# A nanobody against an Ogr/Delta-type zinc finger

Our target is a zinc finger Ogr/Delta-type domain-containing protein from Desulfovibrionaceae.

Target sequence: MRQVLVRCCKCGTKAAIESSKEVSDTLKQLYCCCRNPECGHTFVVNMEFSHTLSPSALDLPDALRQRIQEVTPAMQGQLFG

Starting nanobody, numbered sequentially along the chain: QVQLQESGGGLVQPGGSLRLSCAASGYSLRVSSENWVRQAPGEGREWVSGIFLYEDEPYYADSVKGRFTIARDNVKNTLYLLMDSLKSDDTAVYYCARKEFDPYYYKFYDYWGQGTQVTVSS

Folding the sequences together gives this model.
């Protein structure tokens, strides 16, 4: 199964993600263990929302959301990209 | 806490085979990895093979690839190392080792067995 790749910053070996902790809606902590036993590094990676590239439809006023729902599905794709 | 006990070591001739076992008992947290590590006389410890949580394939040191096989029997809670085509360089004390994760305290712990002697000589 493919997963987010994490490498140990000490030796460069792949690390296993043993657990994650949802700290907030925008921050998850990944508890990691280096697969190189001679390194033995265990560490935490922060996976954090950075910034929006295009706005969410949930940020639109209700009136504008209603107007969008009145158009065809193809035009809805054009409005949000 | 978990307790680990190795067995199956002994004296073999070059080209011979052995199967090592590591029985685990006691209270166990979540197993993160299970490993075999060896130490030859007067040398440091050398990692041999391991199984990691959520990985489909075991890992091997280059020096043992193709000759050693690691396996786990979950029913017996026992880790095995099948050693084939043994060489004199394989002479060492073999330890099993675990890394476990405590999901309540978010901490890793290392546990070691007492070791079993493997001697390869003509």
């Amino acid at each position: 199964m493919r997963q987010v790749l994490v490498r140990c910053c000490k030796c460069g070996t792949k690390a296993a993600i043993e657990s994650s902790k949802e700290v907030s809606d925008t921050l998850k902590q990944l508890y990691c263990c280096c697969r190189n036993p001679e390194c033995g590094h265990t560490f935490v990676v922060n996976m954090e929302f950075s910034h929006t590239l295009s706005p969410s439809a949930l940020d639109l006023p209700d009136a504008l959301r209603q107007r969008i729902q009145e158009v065809t599905p193809a035009m809805q794709g054009q409005l949000f990209g | 806490q978990v307790q680990l006990q190795e067995s199956g070591g002994g004296l073999v001739q070059p080209g011979g085979s052995l199967r090592l076992s590591c029985a685990a008992s006691g209270y166990s947290l979540r197993v993160s990895s299970e490993n075999w590590v060896r130490q030859a006389p007067g040398e440091g410890r050398e990692w041999v093979s391991g199984i990691f949580l959520y990985e489909d394939e075991p890992y091997y040191a280059d020096s043992v690839k193709g000759r050693f096989t690691i396996a786990r029997d979950n029913v017996k809670n026992t880790l095995y190392l099948l050693m084939d085509s043994l060489k004199s360089d394989d002479t060492a004390v073999y330890y099993c080792a675990r890394k476990e994760f405590d999901p309540y305290y978010y901490k890793f712990y290392d546990y070691w067995g007492q070791g079993t002697q493997v001697t390869v000589s003509s």

Every structure and binding outcome here is computed, and nothing has been measured.

## The strands around target E18 and Y31

Step 1 is S32V/F108I, and predicted recognition of the target is poorer than for the starting design, our first reference. There, binder S32 hydrogen-bonds to target E18, while binder F108 lies across target E18, Y31, C32, C33 and T42. The variant cannot be placed reliably, and we cannot divide the blame between the swaps.

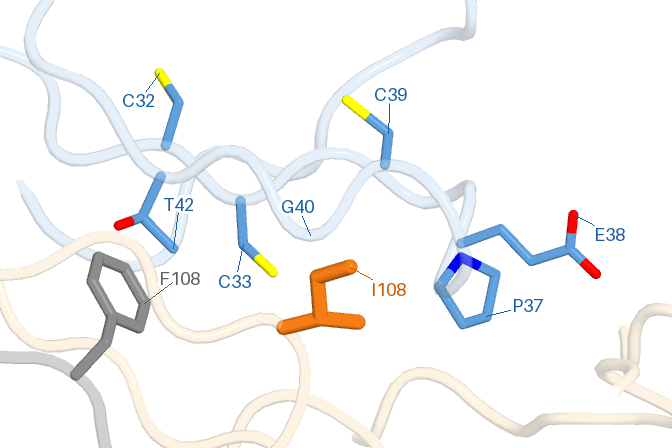
F108I overlaid on the reference pose, with the old side chain gray, the new one orange, and target C32, C33, P37, E38, C39, G40 and T42 blue. Throughout, dashed lines are the polar contacts of just the one model drawn; the description keeps to bonds found in a majority of the models.

Step 2 is S32L. All told, this variant is predicted to bind more strongly, and it becomes the reference. In CDR1, the serine's hydrogen bond gives way to leucine packing against target E18 and C33. Binder Y54 also picks up packing and a hydrogen bond with target E18. Perhaps leucine covers more surface while the glutamate still finds a polar partner.

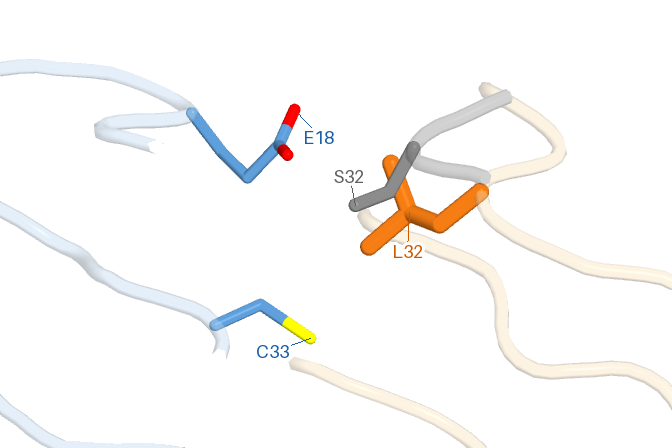
S32L beside target E18 and C33.

In step 3, E55V/Y106W is strongly detrimental to predicted binding. In the reference, binder E55 forms a salt bridge with target R35, and binder Y106 rests against target S19, K21 and Y31. Valine removes a charge and tryptophan adds bulk. Either could matter, but we have no trustworthy complex to inspect.

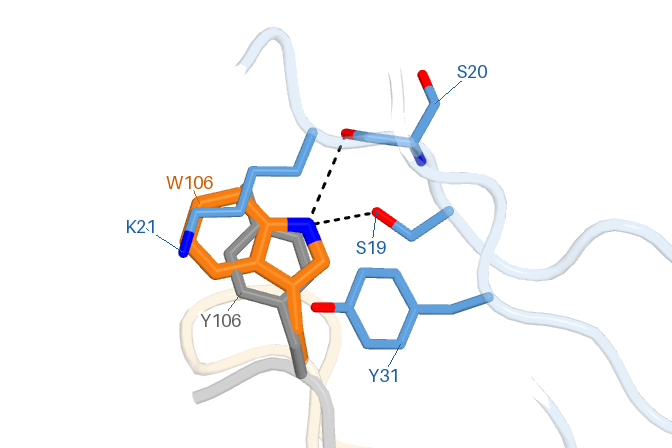
Y106W with target S19, S20, K21 and Y31.

Step 4 is F101N, and the expected effect is much weaker binding. Binder F101, in CDR3, sets its ring against target E18, S19 and Y31; with asparagine, no convincing arrangement emerges. I infer that a small polar amide cannot replace that broad aromatic surface.

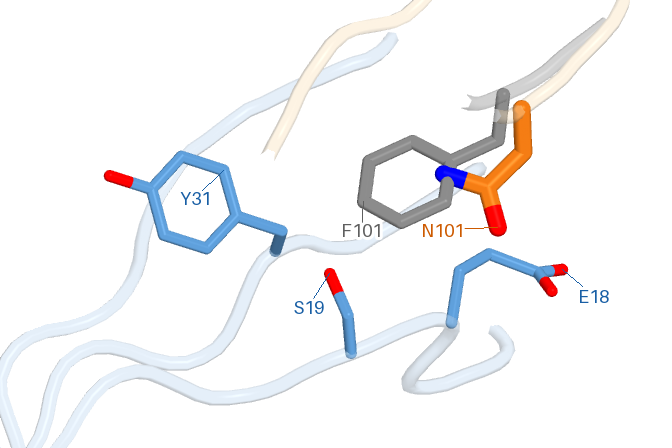
F101N with target E18, S19 and Y31.

## The charges at target E18 and R35

In step 5, the R30K/E55Y variant shows poorer predicted recognition. Lysine keeps the salt bridge that binder R30 makes with target E18, but loses the hydrogen bond to its backbone. At binder position 55, tyrosine trades the salt bridge with target R35 for a hydrogen bond to that residue's backbone and packing against target R35 and P37. Binder K99 also leaves target C33. The new contacts apparently do not repay the losses.

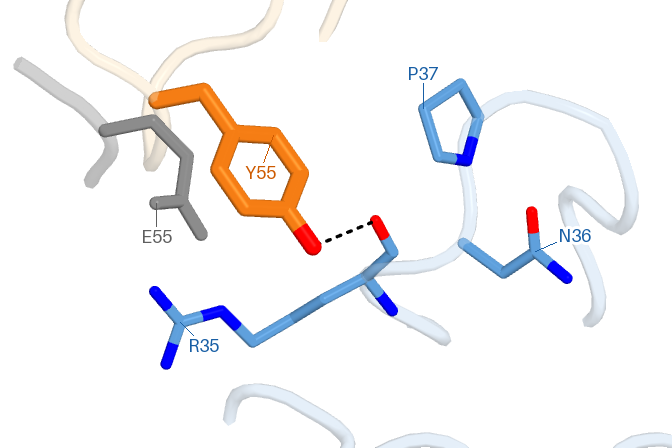
E55Y beside target R35, N36 and P37.

## The surface beneath binder F108

Step 6 is F108Y, which is modelled to bind far more weakly. The reference's phenylalanine, in CDR3, touches target E18, Y31, C32, C33 and T42, whereas the tyrosine variant has no dependable placement. The only addition is a hydroxyl, which suggests that this site accommodates extra length or polarity poorly.

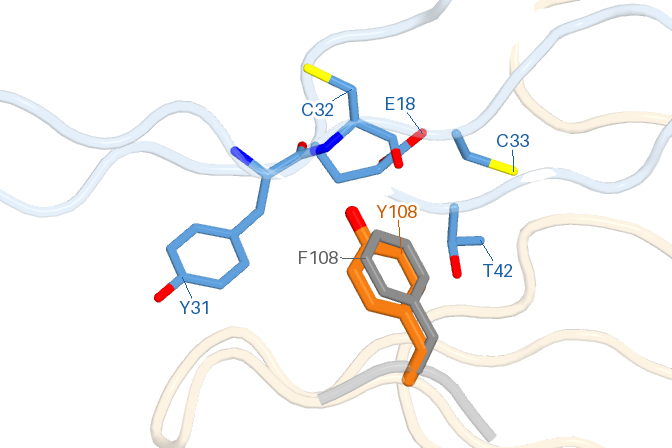
F108Y overlaid on the reference pose, with target E18, Y31, C32, C33 and T42.

In step 7, Y54F/F108Y is highly detrimental to computed binding. Binder Y54 leans on target A16 and E18 and hydrogen-bonds to the latter. One swap removes its hydroxyl, while the other adds one to binder F108's ring. The new contacts are uncertain, and since F108Y is costly alone, we learn little about Y54F.

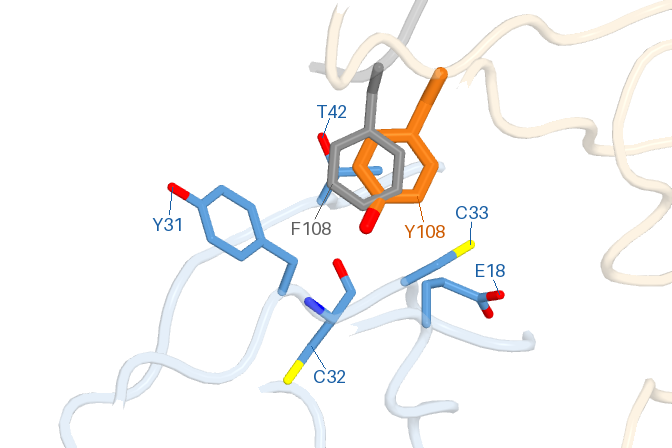
F108Y among target E18, Y31, C32, C33 and T42.

## The loop around target P37

Step 8 is S33L/D56G. The expected effect is stronger binding, and both swaps enter the reference. Binder S33 has no lasting contact, but leucine reaches target P37, a natural nonpolar partner. Binder position 56 makes no steady contact before or after, and binder Y54 lets go of target A16 and E18. The leucine is a plausible explanation, though glycine could contribute by changing the flexibility of CDR2.

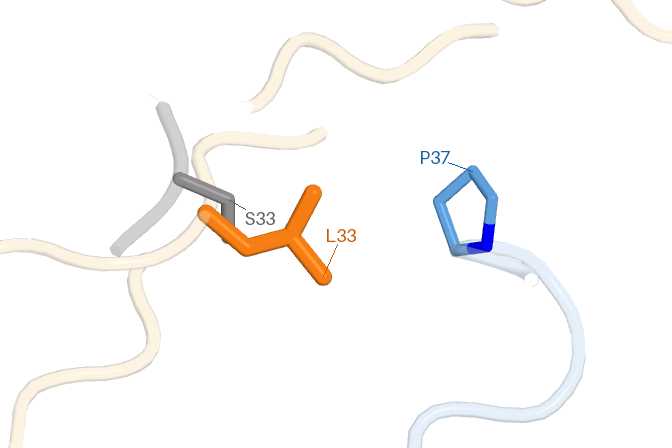
S33L next to target P37.

In step 9, the E55W/Y59F variant leaves predicted recognition about the same, and the reference stays. Tryptophan replaces the salt bridge to target R35 with packing against it, while binder position 59 touches target P37 with either ring. So the salt bridge appears replaceable in this combination, perhaps because an aromatic face also suits arginine.

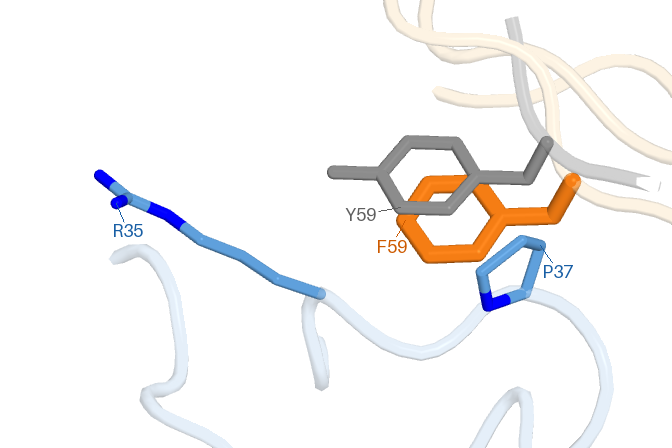
Y59F with target R35 and P37.

## CDR1 and CDR3 on the target's strands

Step 10 is R30H/F108M. All told, the variant is predicted to bind much more weakly. Binder R30 holds target E18 through a salt bridge and a backbone hydrogen bond, and histidine is shorter and mostly uncharged. Methionine, meanwhile, replaces the flat ring lying on target E18, Y31, C32 and T42. The resulting geometry is unresolved, and either swap could be responsible.

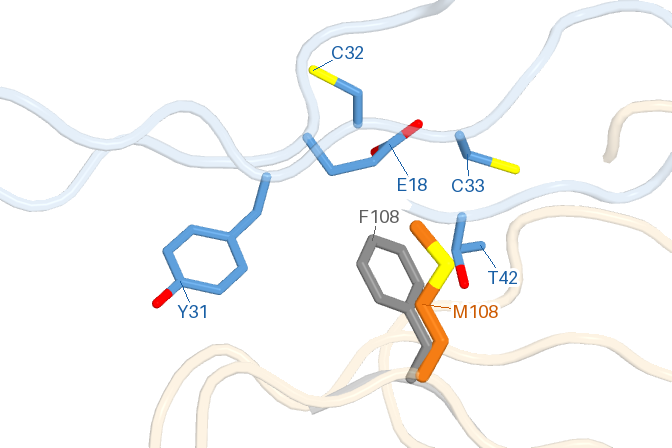
F108M overlaid on the reference pose, with target E18, Y31, C32, C33 and T42.

In step 11, F108L is severely detrimental to modelled binding. Where phenylalanine spans target E18, Y31, C32 and T42, leucine yields no reliable complex. Both are hydrophobic, so the ring's reach and flat shape probably matter too.

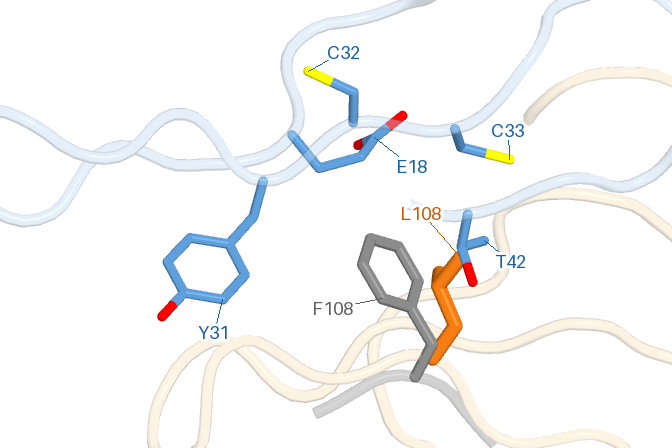
F108L superimposed on the reference pose, near target E18, Y31, C32, C33 and T42.

Step 12 is L32I/F108Y, and binding is expected to get much weaker. Isoleucine retains the leucine's contacts with target E18 and C33. Tyrosine still touches target E18 and T42, trades packing on target Y31 and C32 for C33, and hydrogen-bonds to the target C32 backbone. Elsewhere, binder K99 loses its hydrogen bond to target G40, and binder Y106 leaves target S19. Accommodating the hydroxyl may disturb CDR3, although L32I is not tested alone.

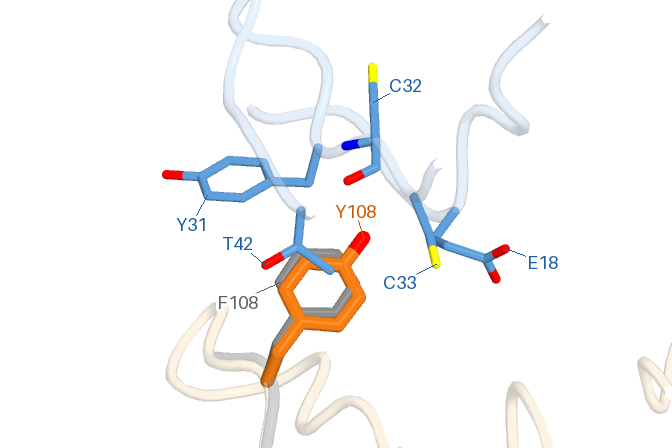
F108Y against target E18, Y31, C32, C33 and T42.

## Across the target's loop and strands

In step 13, the F52W/K99S variant shows far poorer predicted recognition. Binder F52, in CDR2, sits against target R35 and P37. Binder K99 runs along target C33, G40 and T42 and hydrogen-bonds to the glycine's backbone. Tryptophan may crowd the loop, or serine may fall short of the lysine's partners; without a credible pose, both remain guesses.

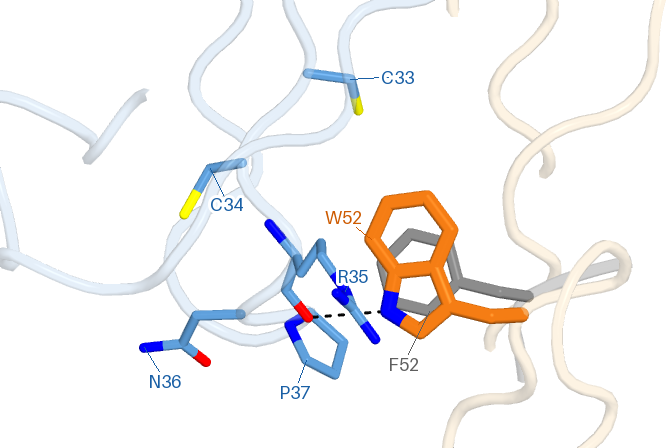
F52W with target C33, C34, R35, N36 and P37.

Step 14 is F52N/F101Y. This variant is predicted to bind far more strongly and becomes the reference. Asparagine exchanges the ring's packing on target R35 and P37 for a hydrogen bond to the arginine's backbone. Tyrosine preserves the packing against target E18, S19 and Y31 and adds a hydrogen bond to that serine.

The neighbours respond too. Binder L33 reaches target C33, and binder N35 gains packing and a backbone hydrogen bond with target P37, while binder W47 leaves that proline and binder Y106 leaves target S19. Well-placed polar groups seem to improve the fit, but neither swap can take sole credit.

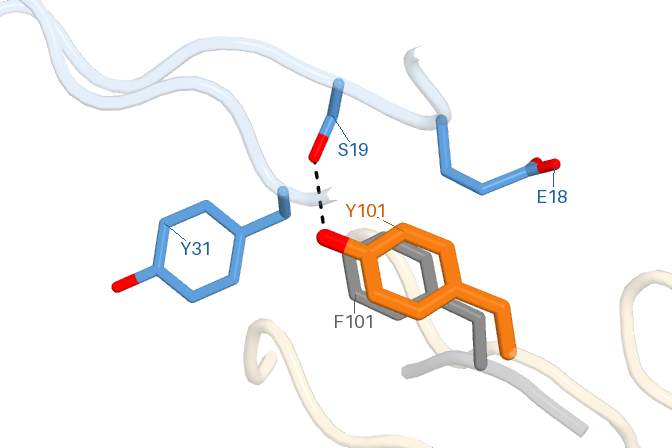
F101Y beside target E18, S19 and Y31.

In step 15, Y101R/F108L is detrimental to predicted binding. Arginine makes a salt bridge with target E18 but gives up the tyrosine's contacts with target S19 and Y31. Of the phenylalanine's partners, leucine keeps only target T42. Binder Y54 gains target C33, but binder R30, K99 and Y106 each lose some contact. A new charge pair apparently cannot make up for the lost aromatic packing.

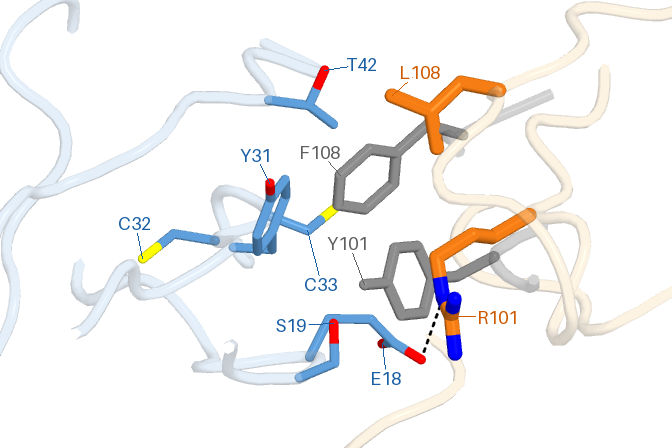
Y101R/F108L with target E18, S19, Y31, C32, C33 and T42.

Step 16 is N35D/F108W, and the computed effect is much weaker binding. Binder N35 touches target P37 and hydrogen-bonds to its backbone, whose carbonyl needs a donor that aspartate's side chain lacks. Tryptophan enlarges the ring facing target E18, Y31, C32 and T42. Either could hurt, and the variant's placement is too uncertain to tell us more.

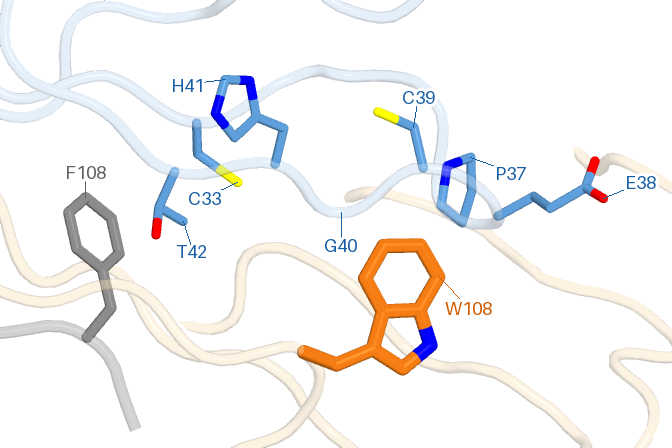
F108W overlaid on the reference pose, with target C33, P37, E38, C39, G40, H41 and T42.

In step 17, the L32W variant shows far poorer predicted recognition. Like the leucine, tryptophan touches target E18 and C33, and it also reaches target A16. These contacts do not explain the drop, though the larger ring might strain the fit.

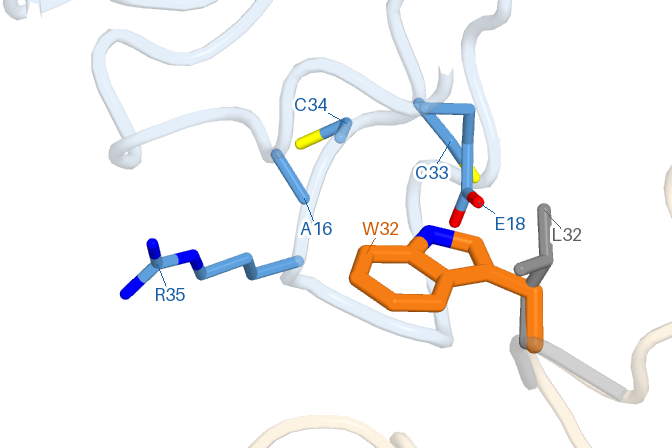
L32W with target A16, E18, C33, C34 and R35.

## The whole interface

The best design is the one from step 14, which ranks far above the start in predicted binding and carries S32L/S33L/F52N/D56G/F101Y.

Its sequence: QVQLQESGGGLVQPGGSLRLSCAASGYSLRVLLENWVRQAPGEGREWVSGINLYEGEPYYADSVKGRFTIARDNVKNTLYLLMDSLKSDDTAVYYCARKEYDPYYYKFYDYWGQGTQVTVSS

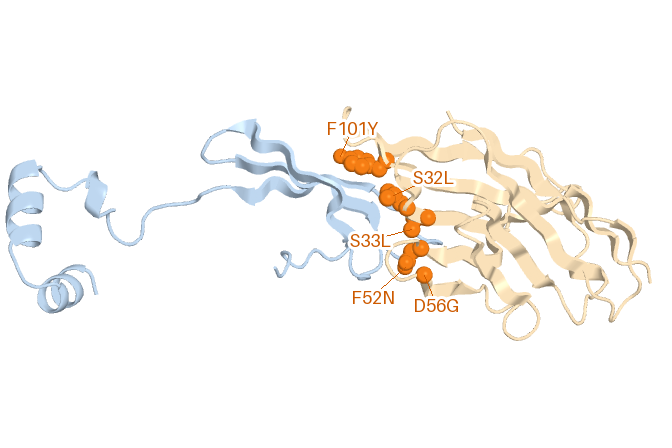
The final complex, with the target pale blue, the binder pale orange, and side chains that differ from the start as orange spheres.

So what does this target want? Over its strands, the predictions favor aromatic rings from CDR3, with binder Y101, Y106 and F108 all meeting target Y31. Phenylalanine at binder position 108 is the clearest preference, since every variant that replaces it falls behind. Beside target E18, they favor leucine at binder position 32 and, on evidence from paired swaps, arginine at 30.

Along the target's loop, the favored design puts binder L33 and Y59 against target P37, and binder K99 against target G40 and T42. Binder N35 and N52 supply small amides that hydrogen-bond to the loop's backbone. Binder E55 pairs with target R35, though E55W/Y59F does about as well, and binder Y54 again contacts target A16 and E18. None of these positions is tested alone.

The predictions argue against tyrosine or leucine at binder position 108, tryptophan at 32, and giving up the ring at 101. They favor hydrogen bonds that come with the aromatic packing of CDR3 intact.